# Shaping a minibinder against a regulatory protein

The target is a regulatory protein, or possibly one domain of it: MAVQLNTRVREASEYVFPVPPVAGAVPDTRRRAGAILAAWRVSPDVIEDALLVVSELLTNAIVHALPPAVLRLSWLRDAGLGTLHIEVTDAGPARTAGEPPAGIDPDEHGRGEGIVHALATRYGIHVRPGAVTRWADLVAV

The starting binder is a 65-residue miniprotein with three helices: GKTFEEEMYEFYMEHPEEPMDELLAKFADFLEEAKEKGLITEEQYELYKKANEGFVKYMKRKLQQ

Modelled complex:
Amino acid sequence: MAVQLNTRVREASEYVFPVPPVAGAVPDTRRRAGAILAAWRVSPDVIEDALLVVSELLTNAIVHALPPAVLRLSWLRDAGLGTLHIEVTDAGPARTAGEPPAGIDPDEHGRGEGIVHALATRYGIHVRPGAVTRWADLVAV
Amino acid sequence: GKTFEEEMYEFYMEHPEEPMDELLAKFADFLEEAKEKGLITEEQYELYKKANEGFVKYMKRKLQQ
């Protein structure tokens, strides 16, 4: 990143990559996300929280969603405050809403929602034609 | 045999450097192959194909912003 000649330094990074919405992909996705965040020089404590949030958002897509899915990470630093935006976008609900994917215990979702609530400054869901996005913001100094 | 989930994981792992739009286009071919292998039914194939088409349209708009 080149130094800008304005009165306010703002840094913005974004990375988007496809993720298979399957339980076996969660560890690999955590590793990729961690490496990206470390390259952006996000602090280790924020990275640790972020990877828990990534895991929970991916698990939600695995249980509820049709493939495909993507993970988006955005890091905006402005005036010494950093905001890490994490979102998972998928193609929406499975054809049979009551049929969970193999290898995922439905009860784990309740715990996962609690973890995002505990760690994120803000979080939410956006439902659009053809896409459902679950997102979380972590604010760091 | 491999499950649909295992085949999908391998599909993503075979294309780690692909641009997103190209990978999503190839995913349609993957779905057709999965149907031919009996990993998903014709009805599941049509559902997943339609979902992928809507998802691709959404991602194109988002990446243009």

The site centres on two proline-rich target loops, Val19 to Val22 and Leu66 to Pro68. Neighbouring strands contribute Pro18, Val70 and Thr89, and the site's charged residues include Asp28, Arg72, Glu87 and Arg128. All structures and binding effects described here are inferred by computation, not observed in experiments.

Each mutant is made from the current lead, the best design so far, and compared with it. The starting binder is the first lead.

## The target's proline-rich loops and nearby strands

Problem: Is the p.Ala51Gly mutant predicted to bind the target more tightly than the current lead?

Solution: No, predicted binding is essentially unchanged, and the lead stays. Ala51, in binder helix 3, rests against target Leu66. Glycine loses that contact and only grazes target Ala91 and Gly130, while binder Phe55 gains a backbone-to-backbone hydrogen bond with Gly130. The loss and gain may offset each other.

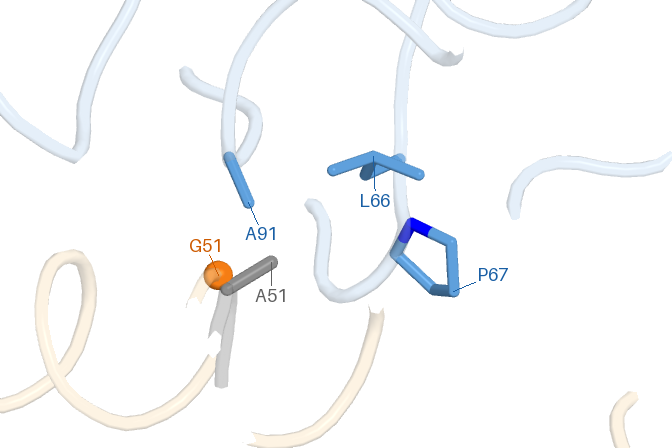
The p.Ala51Gly change, with the old side chain in gray, the new residue in orange, and target Leu66, Pro67 and Ala91 in blue. Each close-up shows one of several predicted models, with close polar atoms joined by dashes; the text goes by what most predictions agree on, which may be fewer bonds.

Problem: You are deciding whether to order p.Met8Lys. Should you expect better or worse binding than the lead's?

Solution: Worse; modelled binding drops. Met8, in binder helix 1, spans both target loops by touching Pro21 and Pro67. The lysine mutant cannot be placed reliably, plausibly because a charged tip suits these nonpolar rings poorly.

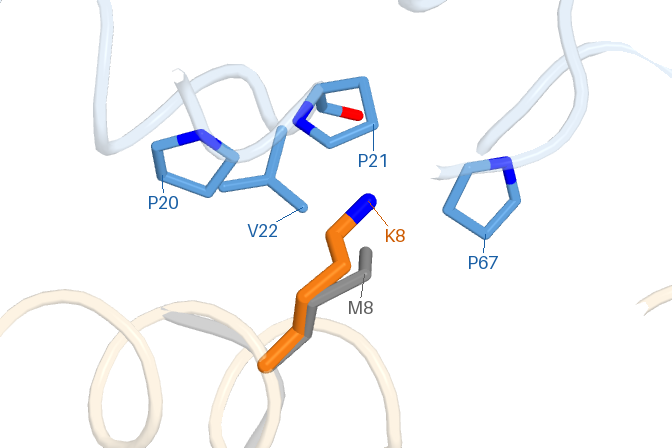
The p.Met8Lys mutant laid onto the earlier design's pose, beside target Pro20, Pro21, Val22 and Pro67.

Problem: Does p.Tyr48Glu push predicted affinity up or down?

Solution: Down, by a large computed margin. Tyr48, in binder helix 3, lies against target Leu66 and Pro67, and with glutamate no dependable binding geometry emerges. A smaller, charged side chain probably cannot cover this greasy patch as the ring does.

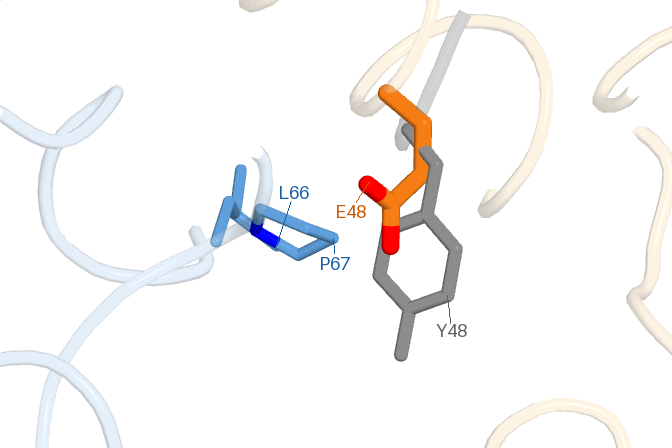
The p.Tyr48Glu change beside target Leu66 and Pro67.

Problem: Does p.Phe55Trp tighten modelled binding relative to the current lead?

Solution: No; predicted binding is far weaker. Phe55, in binder helix 3, nestles among target Pro68, Ala69, Val70, Thr89, Asp90 and Ala91. The mutant's placement is uncertain, but tryptophan's double ring may simply be too large for this space.

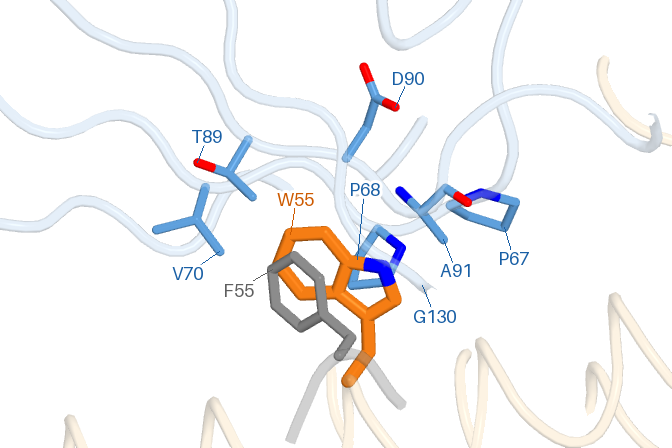
The p.Phe55Trp change among target residues including Pro68, Val70, Thr89, Asp90 and Ala91.

Problem: Would you expect p.Met20Arg to bind better or worse than the lead?

Solution: Worse; computed binding falls. Met20, in binder helix 2, covers target strand residues Val16, Phe17, Pro18 and Val70. Arginine yields no trustworthy pose, perhaps because it brings charge onto a hydrophobic surface. The starting binder remains the lead.

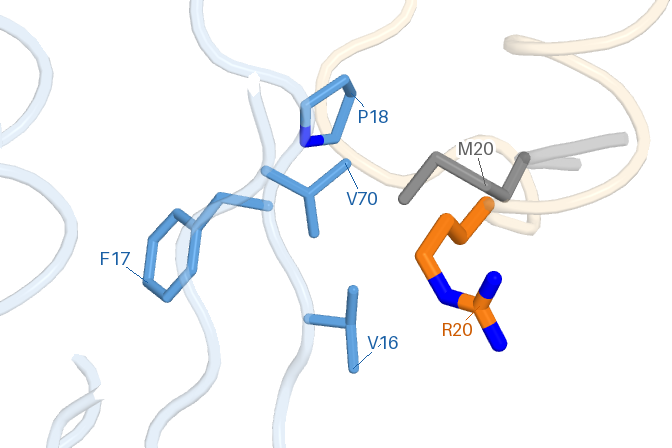
The p.Met20Arg change with target Val16, Phe17, Pro18 and Val70.

## The binder's first two helices and their connecting loop

Problem: Which way does p.Pro16Met move predicted affinity?

Solution: Up, by a large computed margin, and this mutant becomes the lead. Pro16, in the binder's loop, has no lasting contact with the target, whereas methionine reaches target Pro18 and Arg32. The long, flexible side chain likely adds useful packing, and removing proline may also relax the loop.

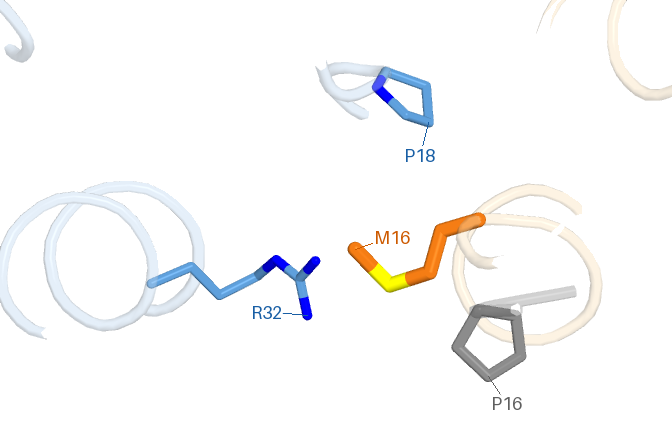
The p.Pro16Met change beside target Pro18 and Arg32.

Problem: Is p.Glu5Phe expected to bind more tightly than the current lead?

Solution: No; modelled binding is weaker, so Glu5 stays. At this position in binder helix 1, both side chains touch target Val22. The contacts do not explain the drop.

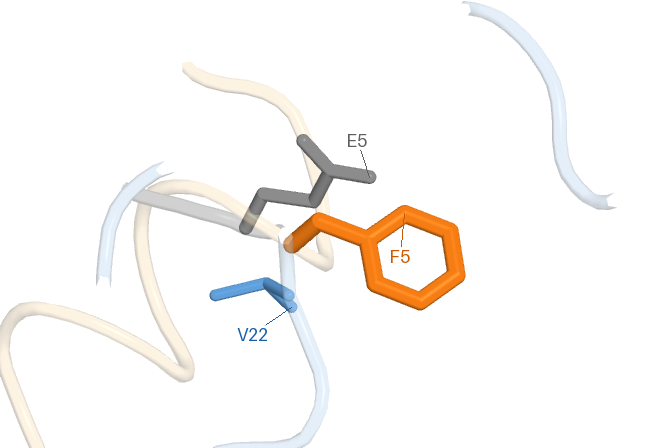
The p.Glu5Phe change next to target Val22.

Problem: Suppose you could order p.Leu23Phe. Is its predicted binding better or worse than the lead's?

Solution: Better; predicted binding improves, and the change is carried forward. Leucine and phenylalanine both meet target Pro18 from binder helix 2, but aromatic faces pair well with proline rings, which may account for the gain. Binder Tyr12 also acquires a hydrogen bond to the backbone of target Ala69.

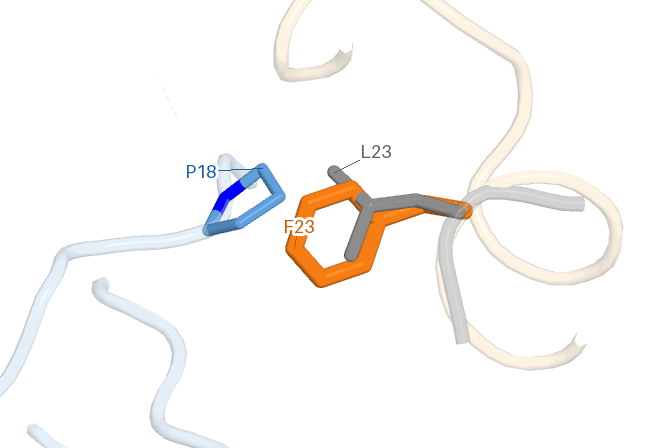
The p.Leu23Phe change next to target Pro18.

Problem: In your view, does p.Tyr9Leu raise or lower modelled affinity?

Solution: Neither, it seems, so the lead keeps Tyr9. This residue in binder helix 1 contacts target Pro20, Val22 and Ala25 and hydrogen-bonds to Asp28. Leucine touches only target Gly24 and Ala25, and binder Met8 and Tyr12 lose contact with target Pro21. Why these losses cost so little is unclear.

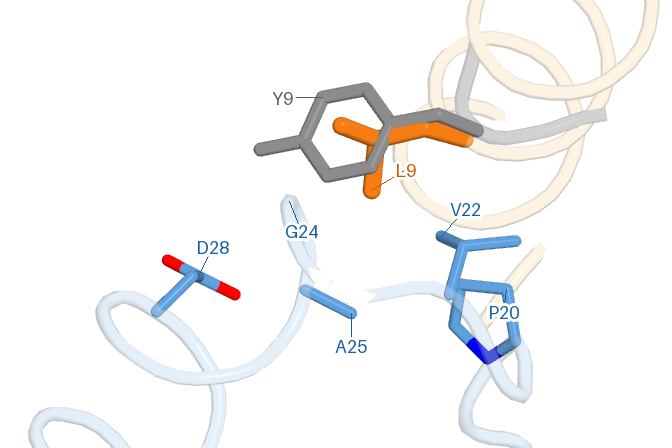
The p.Tyr9Leu change with target Pro20, Val22, Gly24, Ala25 and Asp28.

## Along binder helices 2 and 3

Problem: Is p.Val56Ala computed to hold the target more tightly than the current lead does?

Solution: Yes, it is predicted to bind more tightly, and Ala56 joins Met16 and Phe23 in the lead. Neither residue at this helix 3 position steadily touches the target, so the contacts offer no explanation. Alanine favors helices more than the beta-branched valine does and might stabilize the binder's fold.

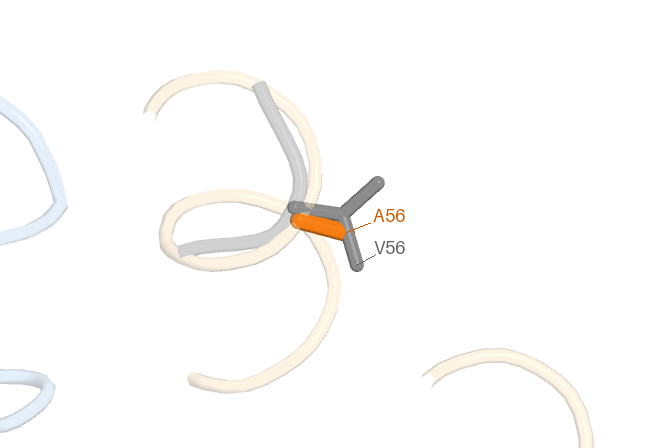
The p.Val56Ala change, with no target residue near enough to draw.

Problem: Should p.Phe27Lys be expected to bind better or worse than the lead?

Solution: Much worse; predicted binding drops sharply. Phe27, in binder helix 2, sits against target Pro67 and Pro68, and the lysine mutant has no convincing bound arrangement. A long, positively charged side chain may be hard to accommodate beside these prolines.

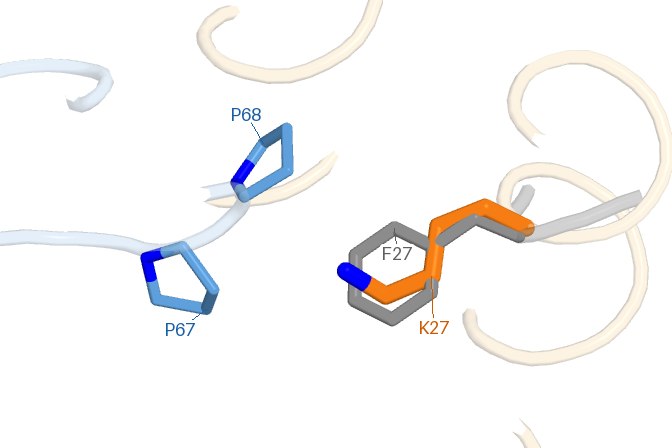
The p.Phe27Lys change beside target Pro67 and Pro68.

Problem: Does p.Tyr58Arg send computed affinity up or down?

Solution: Far down, in the prediction. Tyr58, in binder helix 3, leans on target Thr89, Arg128 and Ala131. Arginine keeps only the Ala131 packing and puts its positive charge near Arg128, so repulsion probably compounds the loss. Binder Lys62 gains a salt bridge to target Glu87, but binder Tyr9 leaves target Val22 and binder Tyr12 loses its bond to target Ala69.

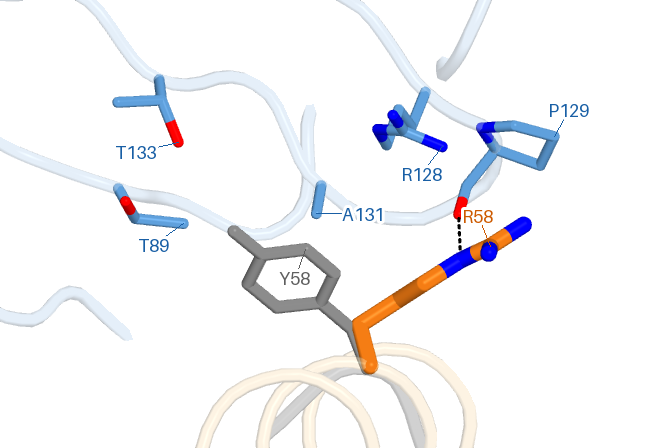
The p.Tyr58Arg change with target Thr89, Arg128, Pro129, Ala131 and Thr133.

Problem: Does p.Phe23Gly give tighter predicted binding than the current lead?

Solution: No; modelled binding is far weaker, and Phe23 stays. Glycine has no side chain to cover target Pro18, and binder Met20 loses its contact there too. Exposing the proline and loosening helix 2 likely outweigh a salt bridge gained between binder Lys62 and target Glu87.

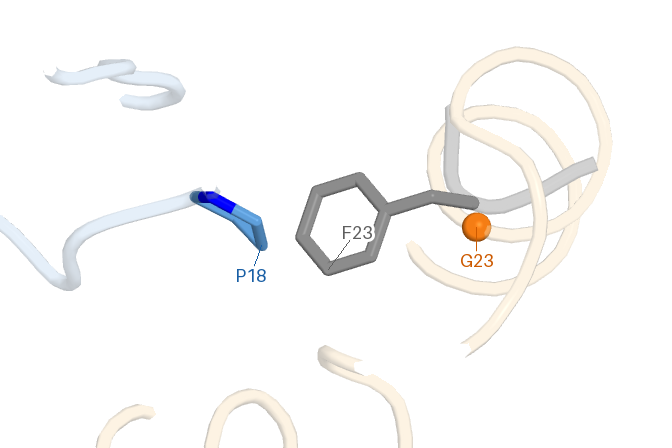
The p.Phe23Gly change next to target Pro18.

## Around target Pro18 and Pro68

Problem: You are weighing an order for p.Met13Val + p.Phe23Tyr. Is it expected to bind better or worse than the lead?

Solution: Far worse in the model, so neither change is kept. Met13, in binder helix 1, contacts target Pro20, while valine merely brushes target Asp28. Binder Tyr23 meets target Pro18 as phenylalanine does. Elsewhere, binder Met20 gains target Phe17, but binder Met16 loses target Pro18, and binder Tyr12 loses target Pro21 and the Ala69 hydrogen bond. The shorter valine, the added hydroxyl or both could be responsible.

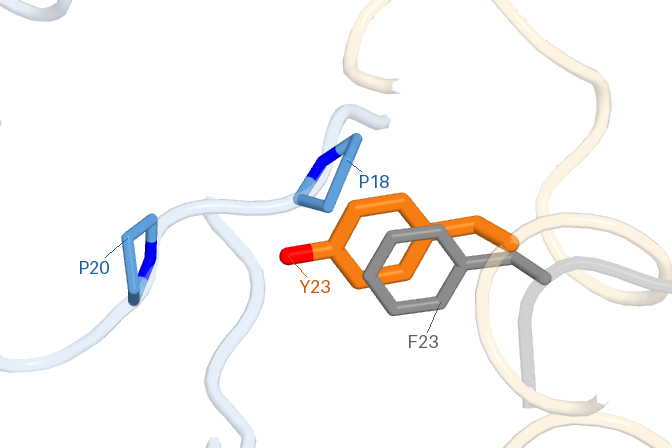
The p.Phe23Tyr change with target Pro18 and Pro20.

Problem: In which direction does p.Glu17Asp + p.Phe27Asn shift predicted affinity?

Solution: Up, by computation, and both changes enter the lead. In the binder's loop, Glu17's salt bridge with target Arg32 gives way to a hydrogen bond from Asp17 to target Tyr15. Binder Asn27 only skims target Pro68, where phenylalanine covers Pro67 and Pro68, and binder Tyr12 loses its bond to target Ala69.

Neither change can take the credit alone. Still, position 27 evidently does not need a ring in this setting, so lysine's poor result there may reflect its charge or length.

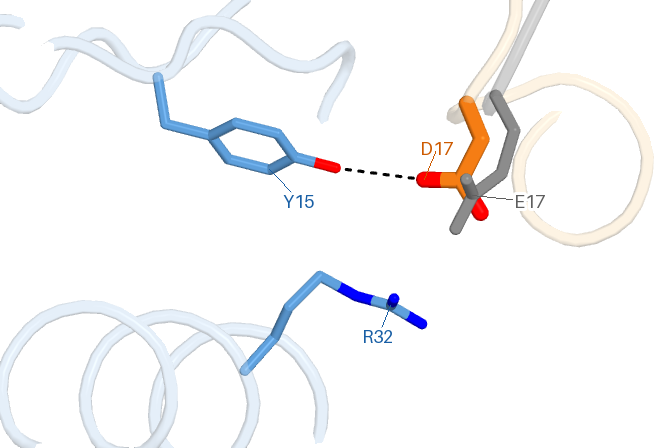
The p.Glu17Asp change with target Tyr15 and Arg32.

Problem: Is p.Tyr12Phe predicted to bind more tightly than the current lead?

Solution: No; computed binding is far weaker. Tyr12, in binder helix 1, lies along target Pro18, Val19, Pro20 and Pro21. Phenylalanine keeps these contacts and adds target Pro68, yet binder Met13, Met20 and Leu24 lose target Pro20, Pro18 and Pro68, respectively. The hydroxyl may help seat the binder, although the lead already lacks the Ala69 hydrogen bond, so losing that bond is not the explanation.

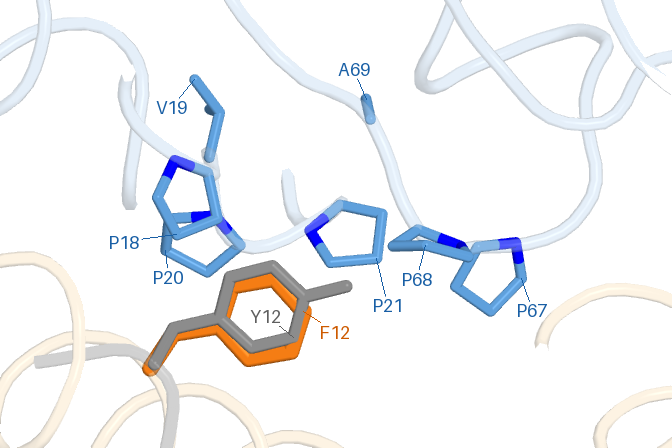
The p.Tyr12Phe change with target Pro18 to Pro21 and Pro67 to Ala69.

## What this target wants from a binder

The best design overall carries p.Pro16Met + p.Glu17Asp + p.Leu23Phe + p.Phe27Asn + p.Val56Ala. It is predicted to bind far better than the starting binder, and its interface is modelled with confidence.

Its sequence is: GKTFEEEMYEFYMEHMDEPMDEFLAKNADFLEEAKEKGLITEEQYELYKKANEGFAKYMKRKLQQ

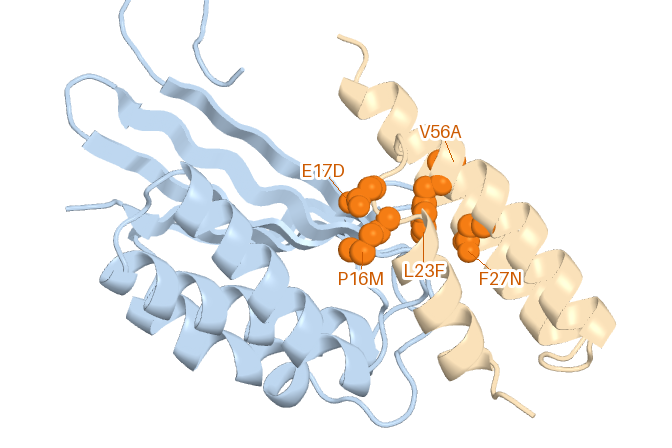
The whole final complex, with the target in pale blue, the binder in pale orange, and side chains that differ from the start as orange spheres.

The predictions favor nonpolar and aromatic cover for the target's prolines. Around target Pro18, that means tyrosine at binder position 12, methionine at 16 and 20, and phenylalanine at 23. Along target Leu66 to Pro68 and the nearby strands, they favor binder Met8, Tyr48, Phe55 and Tyr58. They also prefer alanine to valine at binder position 56, outside the contacts, and favor Asp17 and Asn27 as a pair. Leucine at 9 and glycine at 51 are tolerated without benefit.

The predictions argue against the charged replacements tried at binder positions 8, 20, 27 and 48, and against arginine at 58, beside target Arg128. They also disfavor phenylalanine at 5 or 12, tryptophan at 55, glycine at 23, and Val13 combined with Tyr23. Hydrophobicity alone therefore seems insufficient: the favored side chains also match the size and shape of the surface they meet.